# A helical minibinder against a flavobacterial thioredoxin

A phenylalanine ends the chain of this thiol reductase thioredoxin from Flavobacteriia, placing an aromatic ring among loops that mix hydrophobic and charged side chains. The binder set against it has 86 residues. All structures and outcomes here are computed, so experiments might show something different.

Target sequence: MKRIQLLLLTSLLIASCKNSQTSKYSTEPMKVETLIGEEGETVVLGYMNRANLNTEEFMTWFQPEYDLLKIPEGWIEKHAYLAQNLQFKLFLGTWCGDTQRELGGMFKLLDALGVNENQIEMYAISESKESPLGYEKDYDIINIPTLIFLENGKENNRIVEFPVESLIEDFSKILKKEAYQDAYADF

Starting binder: MSERLRRALRRLHGLTPEAMLHVKKFARAAERLIEKGLPVEEIRARLERYAERRLRYRFPPGSPTFRRVRRAMDELLEEIIADLRR

The two are predicted to dock like this:
Amino acid sequence: MKRIQLLLLTSLLIASCKNSQTSKYSTEPMKVETLIGEEGETVVLGYMNRANLNTEEFMTWFQPEYDLLKIPEGWIEKHAYLAQNLQFKLFLGTWCGDTQRELGGMFKLLDALGVNENQIEMYAISESKESPLGYEKDYDIINIPTLIFLENGKENNRIVEFPVESLIEDFSKILKKEAYQDAYADF
Amino acid sequence: MSERLRRALRRLHGLTPEAMLHVKKFARAAERLIEKGLPVEEIRARLERYAERRLRYRFPPGSPTFRRVRRAMDELLEEIIADLRR
């Protein structure tokens, strides 16, 4: 199926599709472990990718927040080069209201910064903050969503659950390596 | 969640489900600070900052909802402090 679709797309729009297709994200969802929550919601566990968010259920909360975030004029030009050599680890819960509130805006900023999928690791956890592999324990995940900014394997800083000022301001401070403490830093 | 905090939560009345969600998050934050063994006044100070940070990003400052949820958090805090001083 993927090979057939790629061939058809390539034969018709090779130059345009290739340039678009070299952008950041796979169109194929990963195979993921899921549960059904108490309210009937789909709960993803473990590694996932951006394409796993492209369901009617998840897009209901993701897309409006993505669209709502407005990026100030000049912000991308001032910040994008700071993100080129970073890695990001994003711990989330598809069931989680805080994730549902923040995730769209986080991805809008990551997209605007030119961050590619190979720079972003997404890991979904349960309400008890557990997952099949326990990966969240290695990173001291206390609340979600948590977005960790790393450079050469070393954590620069993180946004935990909600921004202390705004996603725009918090990203700016972390990317510029200015003084920043997440919402739980004095816990 | 500890039995202390569950008991304190049960004494709160008249909250919408959304407001109760925020109060439960506040209670979990309190539990973490208590587990650290911090002095009571330090627990109070950190929880007051947490409440302000959490509500400021979700509700217009001074709105009826902000005030209602903040009052519920303050009531829970006083129950926690009283219990810790026993």

In the binder's second helix, A29, L33 and K36 meet that terminal ring, the target's F187, while K25 pairs with the target's D98 and E161. The third helix lies along the target's F162, P163, Y184 and D186. This design is the first running best.

## Step 1: A29Y and Y57R

The predicted binding call for A29Y with Y57R is a large loss. The binder's small A29 rests against target F187, and its Y57 against target F162 and P163. The variant cannot be placed reliably on the target. Crowding at 29 and loss of the ring at 57 are both plausible causes, and neither mutation is kept.

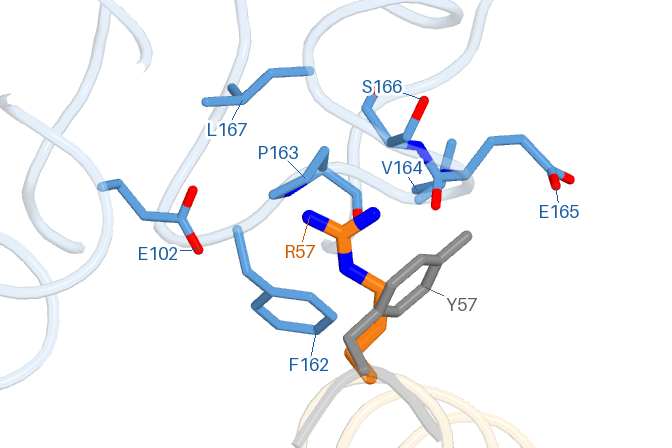
Y57R overlaid on the earlier pose near target E102, F162 and P163, with the old side chain gray, the new one orange and target residues blue. These views use one predicted model apiece and draw its polar contacts as dashes; the discussion ignores those that don't recur across predictions.

## Step 2: L33F and Y57I

Consider L33F with Y57I: the pair greatly hurts modelled binding. One mutation enlarges a side chain touching target F187, and the other removes the ring lying over target F162 and P163. No dependable arrangement emerges to separate their effects, so the starting design stands.

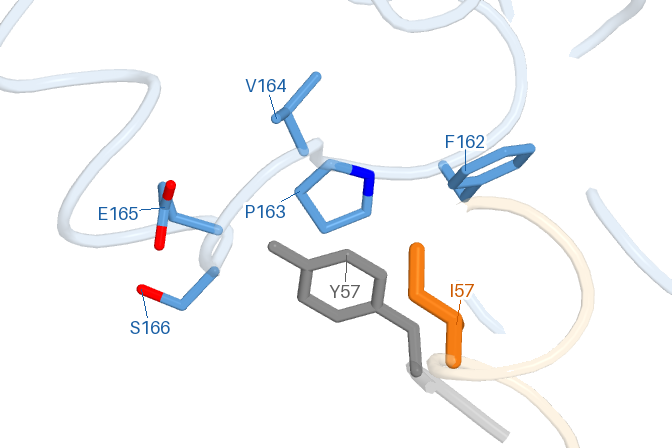
Y57I beside the target's F162, P163 and V164.

## Step 3: R32I

Introduced into this binder, R32I is a large improvement in predicted binding. The arginine, in the second helix, touches target I142 and hydrogen-bonds to its backbone and to target N143. Isoleucine settles against target F187 instead, probably improving the hydrophobic cover of that ring. Elsewhere, binder Y50 gains a hydrogen bond to target E161, while binder K36 loses one to the F187 backbone. This variant becomes the running best.

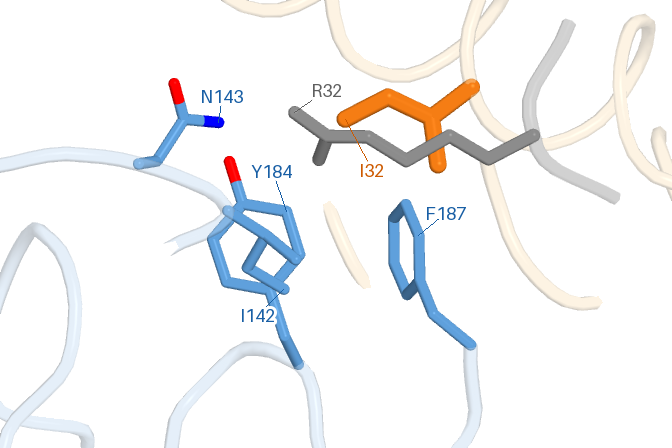
R32I among the target's I142, N143, Y184 and F187.

## Step 4: A19E and R58H

The model suggests that A19E with R58H leaves affinity higher than before. Binder position 19 makes no lasting contact in either form. In the third helix, R58 presses against the target's R101, positive charge beside positive charge. Histidine, smaller and mostly neutral, touches both R101 and target F162 and may ease that repulsion, though this step alone cannot assign credit. Both mutations are carried forward.

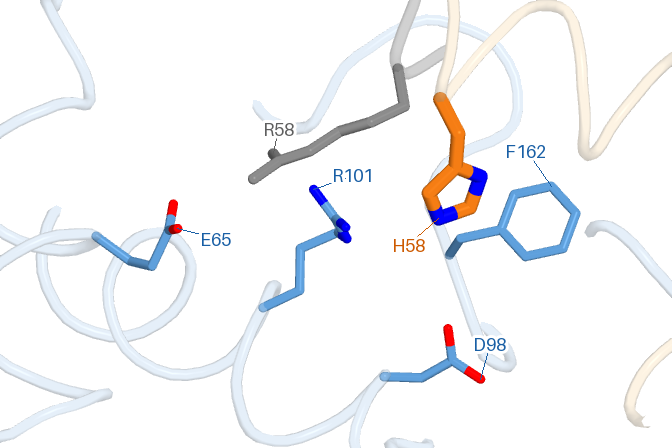
R58H with the target's D98, R101 and F162.

## Step 5: R49H and Y50D

The computed effect of R49H with Y50D is strongly unfavorable for binding. Binder R49 forms a salt bridge with target D186, and binder Y50 nestles among target F162, Y184 and F187. The variant has no trustworthy placement, but shortening the cation and putting a carboxylate among aromatic rings could each be costly. Both are dropped.

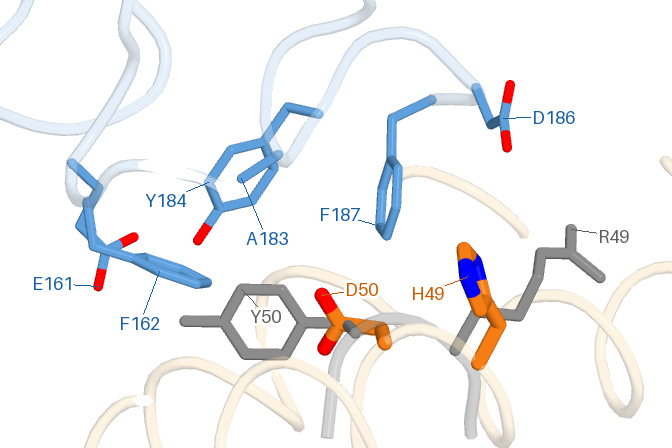
Y50D and R49H near the target's F162, Y184, D186 and F187.

## Step 6: K25R and Y57N

With K25R and Y57N, the modelled interaction loses much strength against the running best. Binder K25 bridges target D98 and E161, while binder Y57 now hydrogen-bonds to target E102 as well as covering F162 and P163. Arginine preserves charge but alters shape, and asparagine lacks the ring. The resulting complex is too uncertain to show which matters, and the pair is set aside.

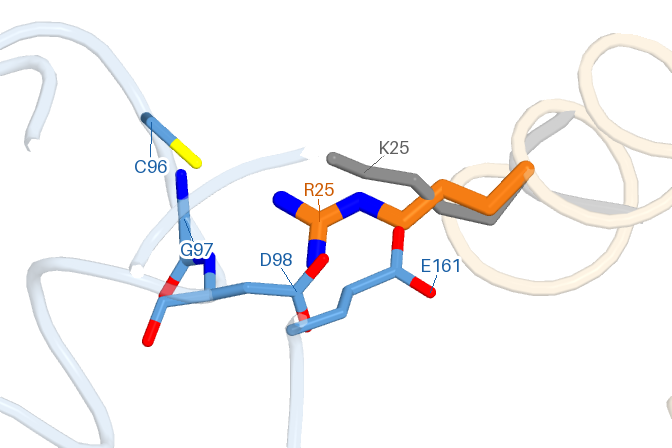
K25R overlaid on the earlier pose near the target's G97, D98 and E161.

## Step 7: Y50M

For Y50M, the binding prediction is a large loss. Methionine still touches target Y184 and F187, but gives up the tyrosine's contact with target F162 and its hydrogen bonds to E161 and Y184. Binder R53 and K36 also lose their hold on the target's rings. A flexible hydrophobic chain apparently cannot fill this space as a flat ring does, and tyrosine stays.

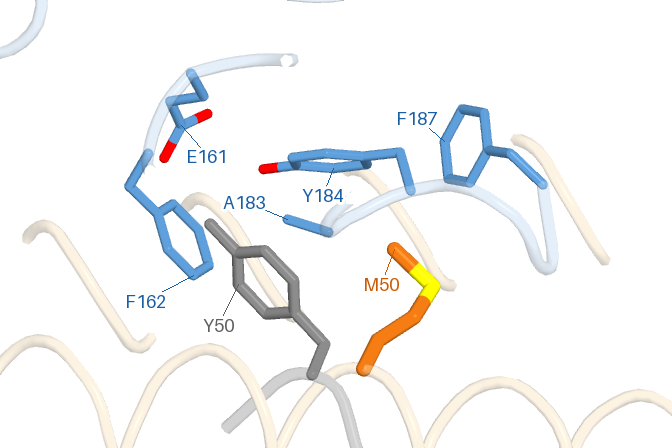
Y50M among the target's E161, F162, Y184 and F187.

## Step 8: Y50W

Take Y50W next: it leaves predicted binding about the same. Tryptophan retains contact with target F162, Y184 and F187 and a hydrogen bond to Y184, though not the one to E161. Set beside methionine, this suggests that a broad aromatic side chain matters more than the E161 bond. The running best keeps its tyrosine.

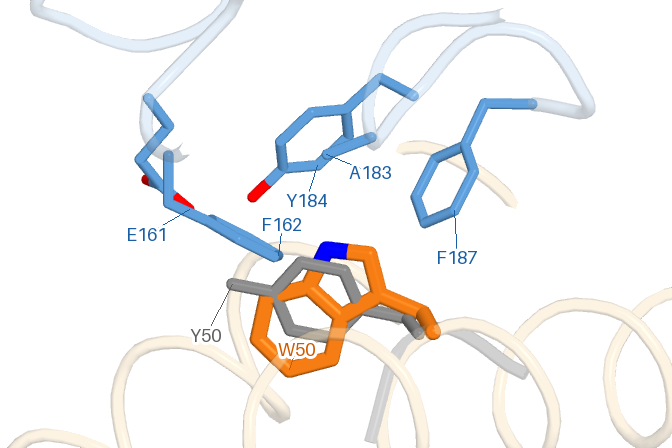
Y50W among the target's E161, F162, Y184 and F187.

## Step 9: R28Y and Y57R

Introduced together, R28Y and Y57R are a major setback for computed binding. Tyrosine at 28 replaces a repulsive approach to target K129 with packing and bonds to the target's I142 backbone. Arginine at 57 still meets target F162 and P163 and pairs with E102, but brings its charge close to target R101. That repulsion or the missing ring may outweigh the new contacts. Neither mutation is retained.

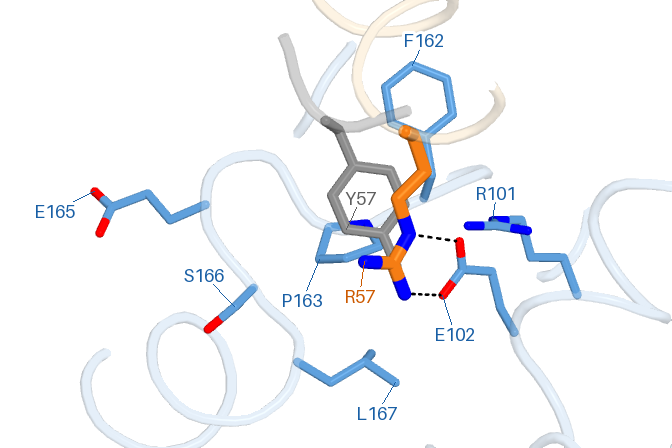
Y57R beside the target's R101, E102, F162 and P163.

## Step 10: I32W and R53I

The model puts affinity far lower after I32W with R53I. The tryptophan spreads from target F187 to D140 and I142. Binder R53 touches target F162, bonds to the A183 backbone and pairs with D186, whereas isoleucine only touches target Y184. The binder shifts, and its A29 and K36 leave F187. Added bulk or lost polar anchoring could be responsible, and the running best is unchanged.

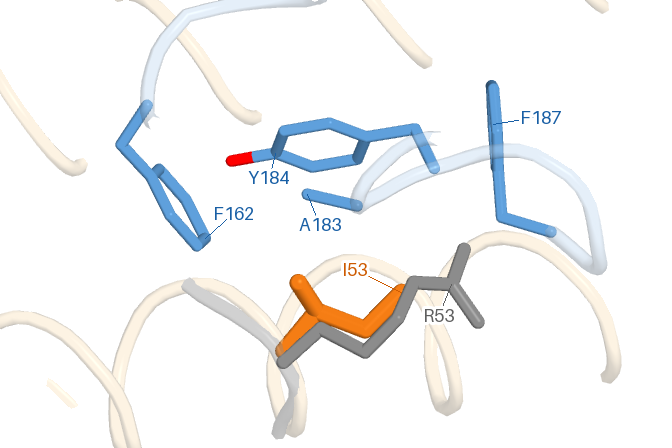
R53I near the target's F162, A183 and Y184, with the old binder overlaid on the new pose.

## Step 11: K36L and R53M

The expected effect of K36L with R53M is unfavorable for binding. Leucine only grazes target F187, which the longer lysine lies against. Methionine meets target V164 and A183 but cannot reproduce the arginine's salt bridge to D186. Binder Y50 also loses its contacts with target E161 and F162. Reach and charge may both count here, and the pair is discarded.

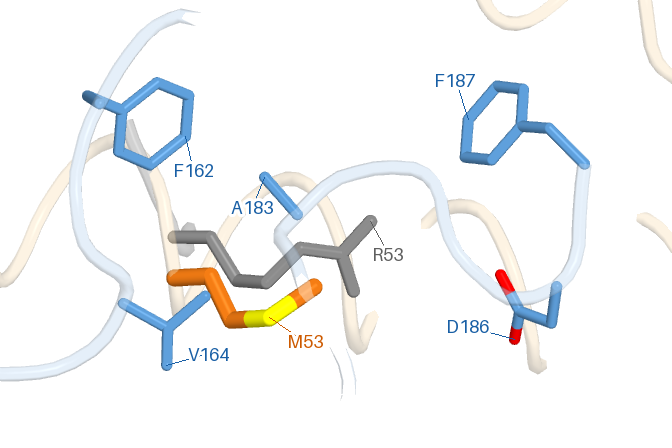
R53M with the target's F162, V164, A183 and D186.

## Step 12: L33Y and R46M

The variant carrying L33Y and R46M makes a far weaker predicted interaction than the running best. Tyrosine adds bulk where binder L33 meets target F187, and methionine cannot donate binder R46's hydrogen bond to the target's D186 backbone. Without a reliable bound structure, either explanation is conjecture. Both mutations are left behind.

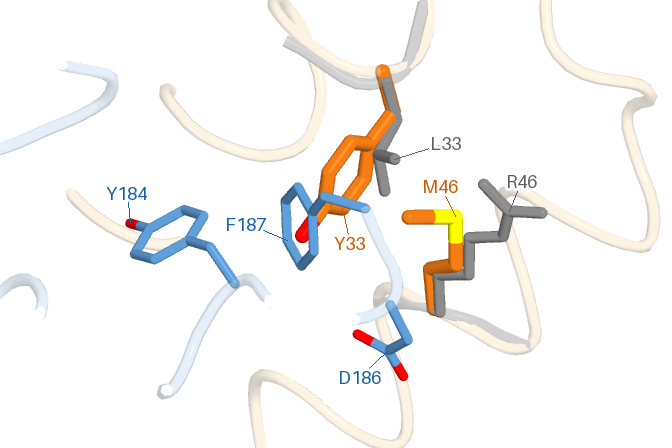
R46M and L33Y overlaid on the earlier pose near the target's Y184, D186 and F187.

## Step 13: H58R

The computed binding call for H58R is a large loss. Restoring arginine forfeits the contact with target F162 and returns a positive charge to the side of target R101. Because binder E19 remains, this step isolates position 58 and supports histidine as a source of the gain in step 4. H58 stays.

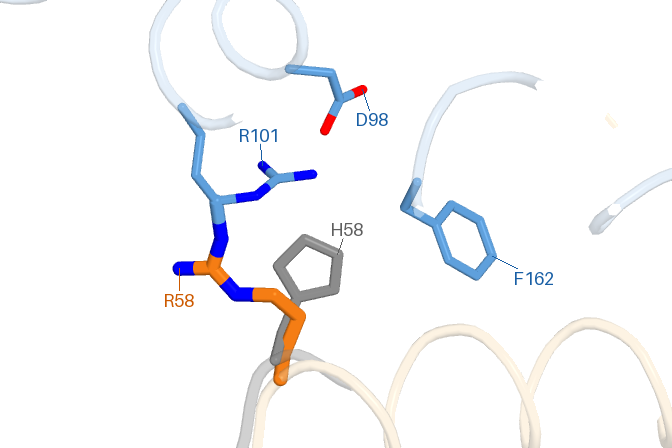
H58R beside the target's D98, R101 and F162.

## Step 14: L21E and R28E

Now consider L21E with R28E: together they help predicted binding. Binder L21 has no stable partner, but glutamate there forms a salt bridge with target R101. Reversing the charge at 28 turns repulsion from target K129 into another salt bridge and adds a hydrogen bond to target N143. Better charge matching along the second helix probably outweighs the loss of binder Y50's bond to target Y184 and binder H58's contact with R101. Both mutations join the running best.

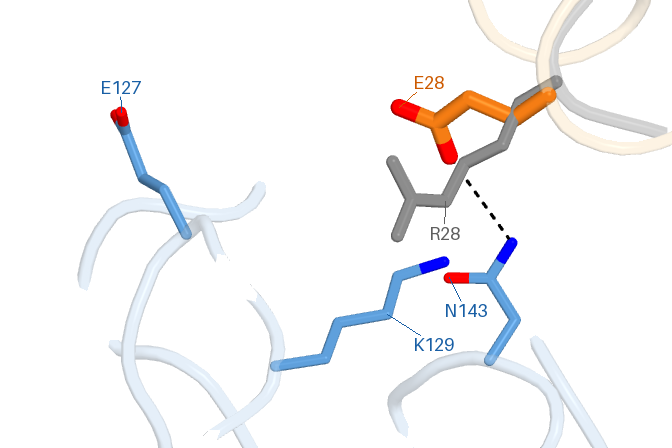
R28E near the target's E127, K129 and N143.

## Step 15: L33Y and R53I

In this binder, L33Y with R53I is a severe setback for modelled binding. Tyrosine still contacts target F187. Isoleucine remains against target F162 and A183 but lacks the arginine's backbone hydrogen bond and its salt bridge to D186. Binder E21 and E28 lose their salt bridges too, suggesting a disturbance that spreads across the interface. Neither mutation is kept.

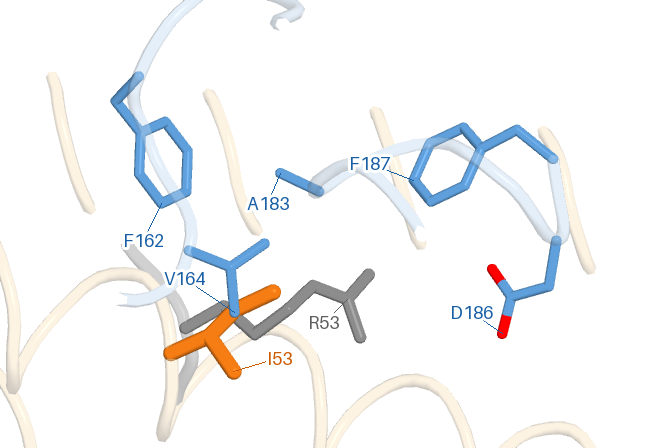
R53I among the target's F162, A183, D186 and F187.

## What this target wants from a binder

The best design overall comes from step 14. It carries A19E, L21E, R28E, R32I and R58H, has a confidently modelled interface, and is predicted to bind far better than the start.

Final binder: MSERLRRALRRLHGLTPEEMEHVKKFAEAAEILIEKGLPVEEIRARLERYAERRLRYHFPPGSPTFRRVRRAMDELLEEIIADLRR

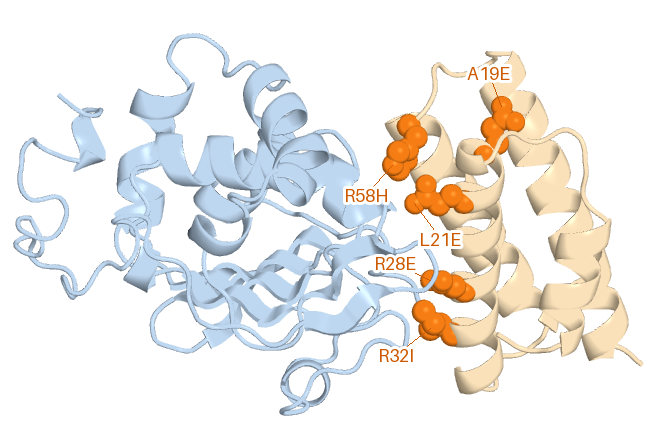
The final complex, with the target pale blue, the binder pale orange and side chains that differ from the start as orange spheres.

The predictions favor compact hydrophobic cover for the target's F187, supplied by binder A29, I32 and L33 and edged by the long chain of K36. They also favor an aromatic ring at binder position 50, where tyrosine and tryptophan both span target F162, Y184 and F187. Larger rings at 29, 32 or 33, and replacements for binder Y57 over target F162 and P163, appear best avoided, although all that evidence comes from paired mutations.

Around this core, the predictions favor matched charges. Binder K25 and R54 face target D98 and E161, and binder R46, R49 and R53 engage the target's tail around D186. Glutamates at binder positions 21 and 28, tested only together, answer target R101 and K129. At binder position 58, beside R101, histidine is strongly preferred to arginine, a caution against placing positive charge next to the target's own basic residues.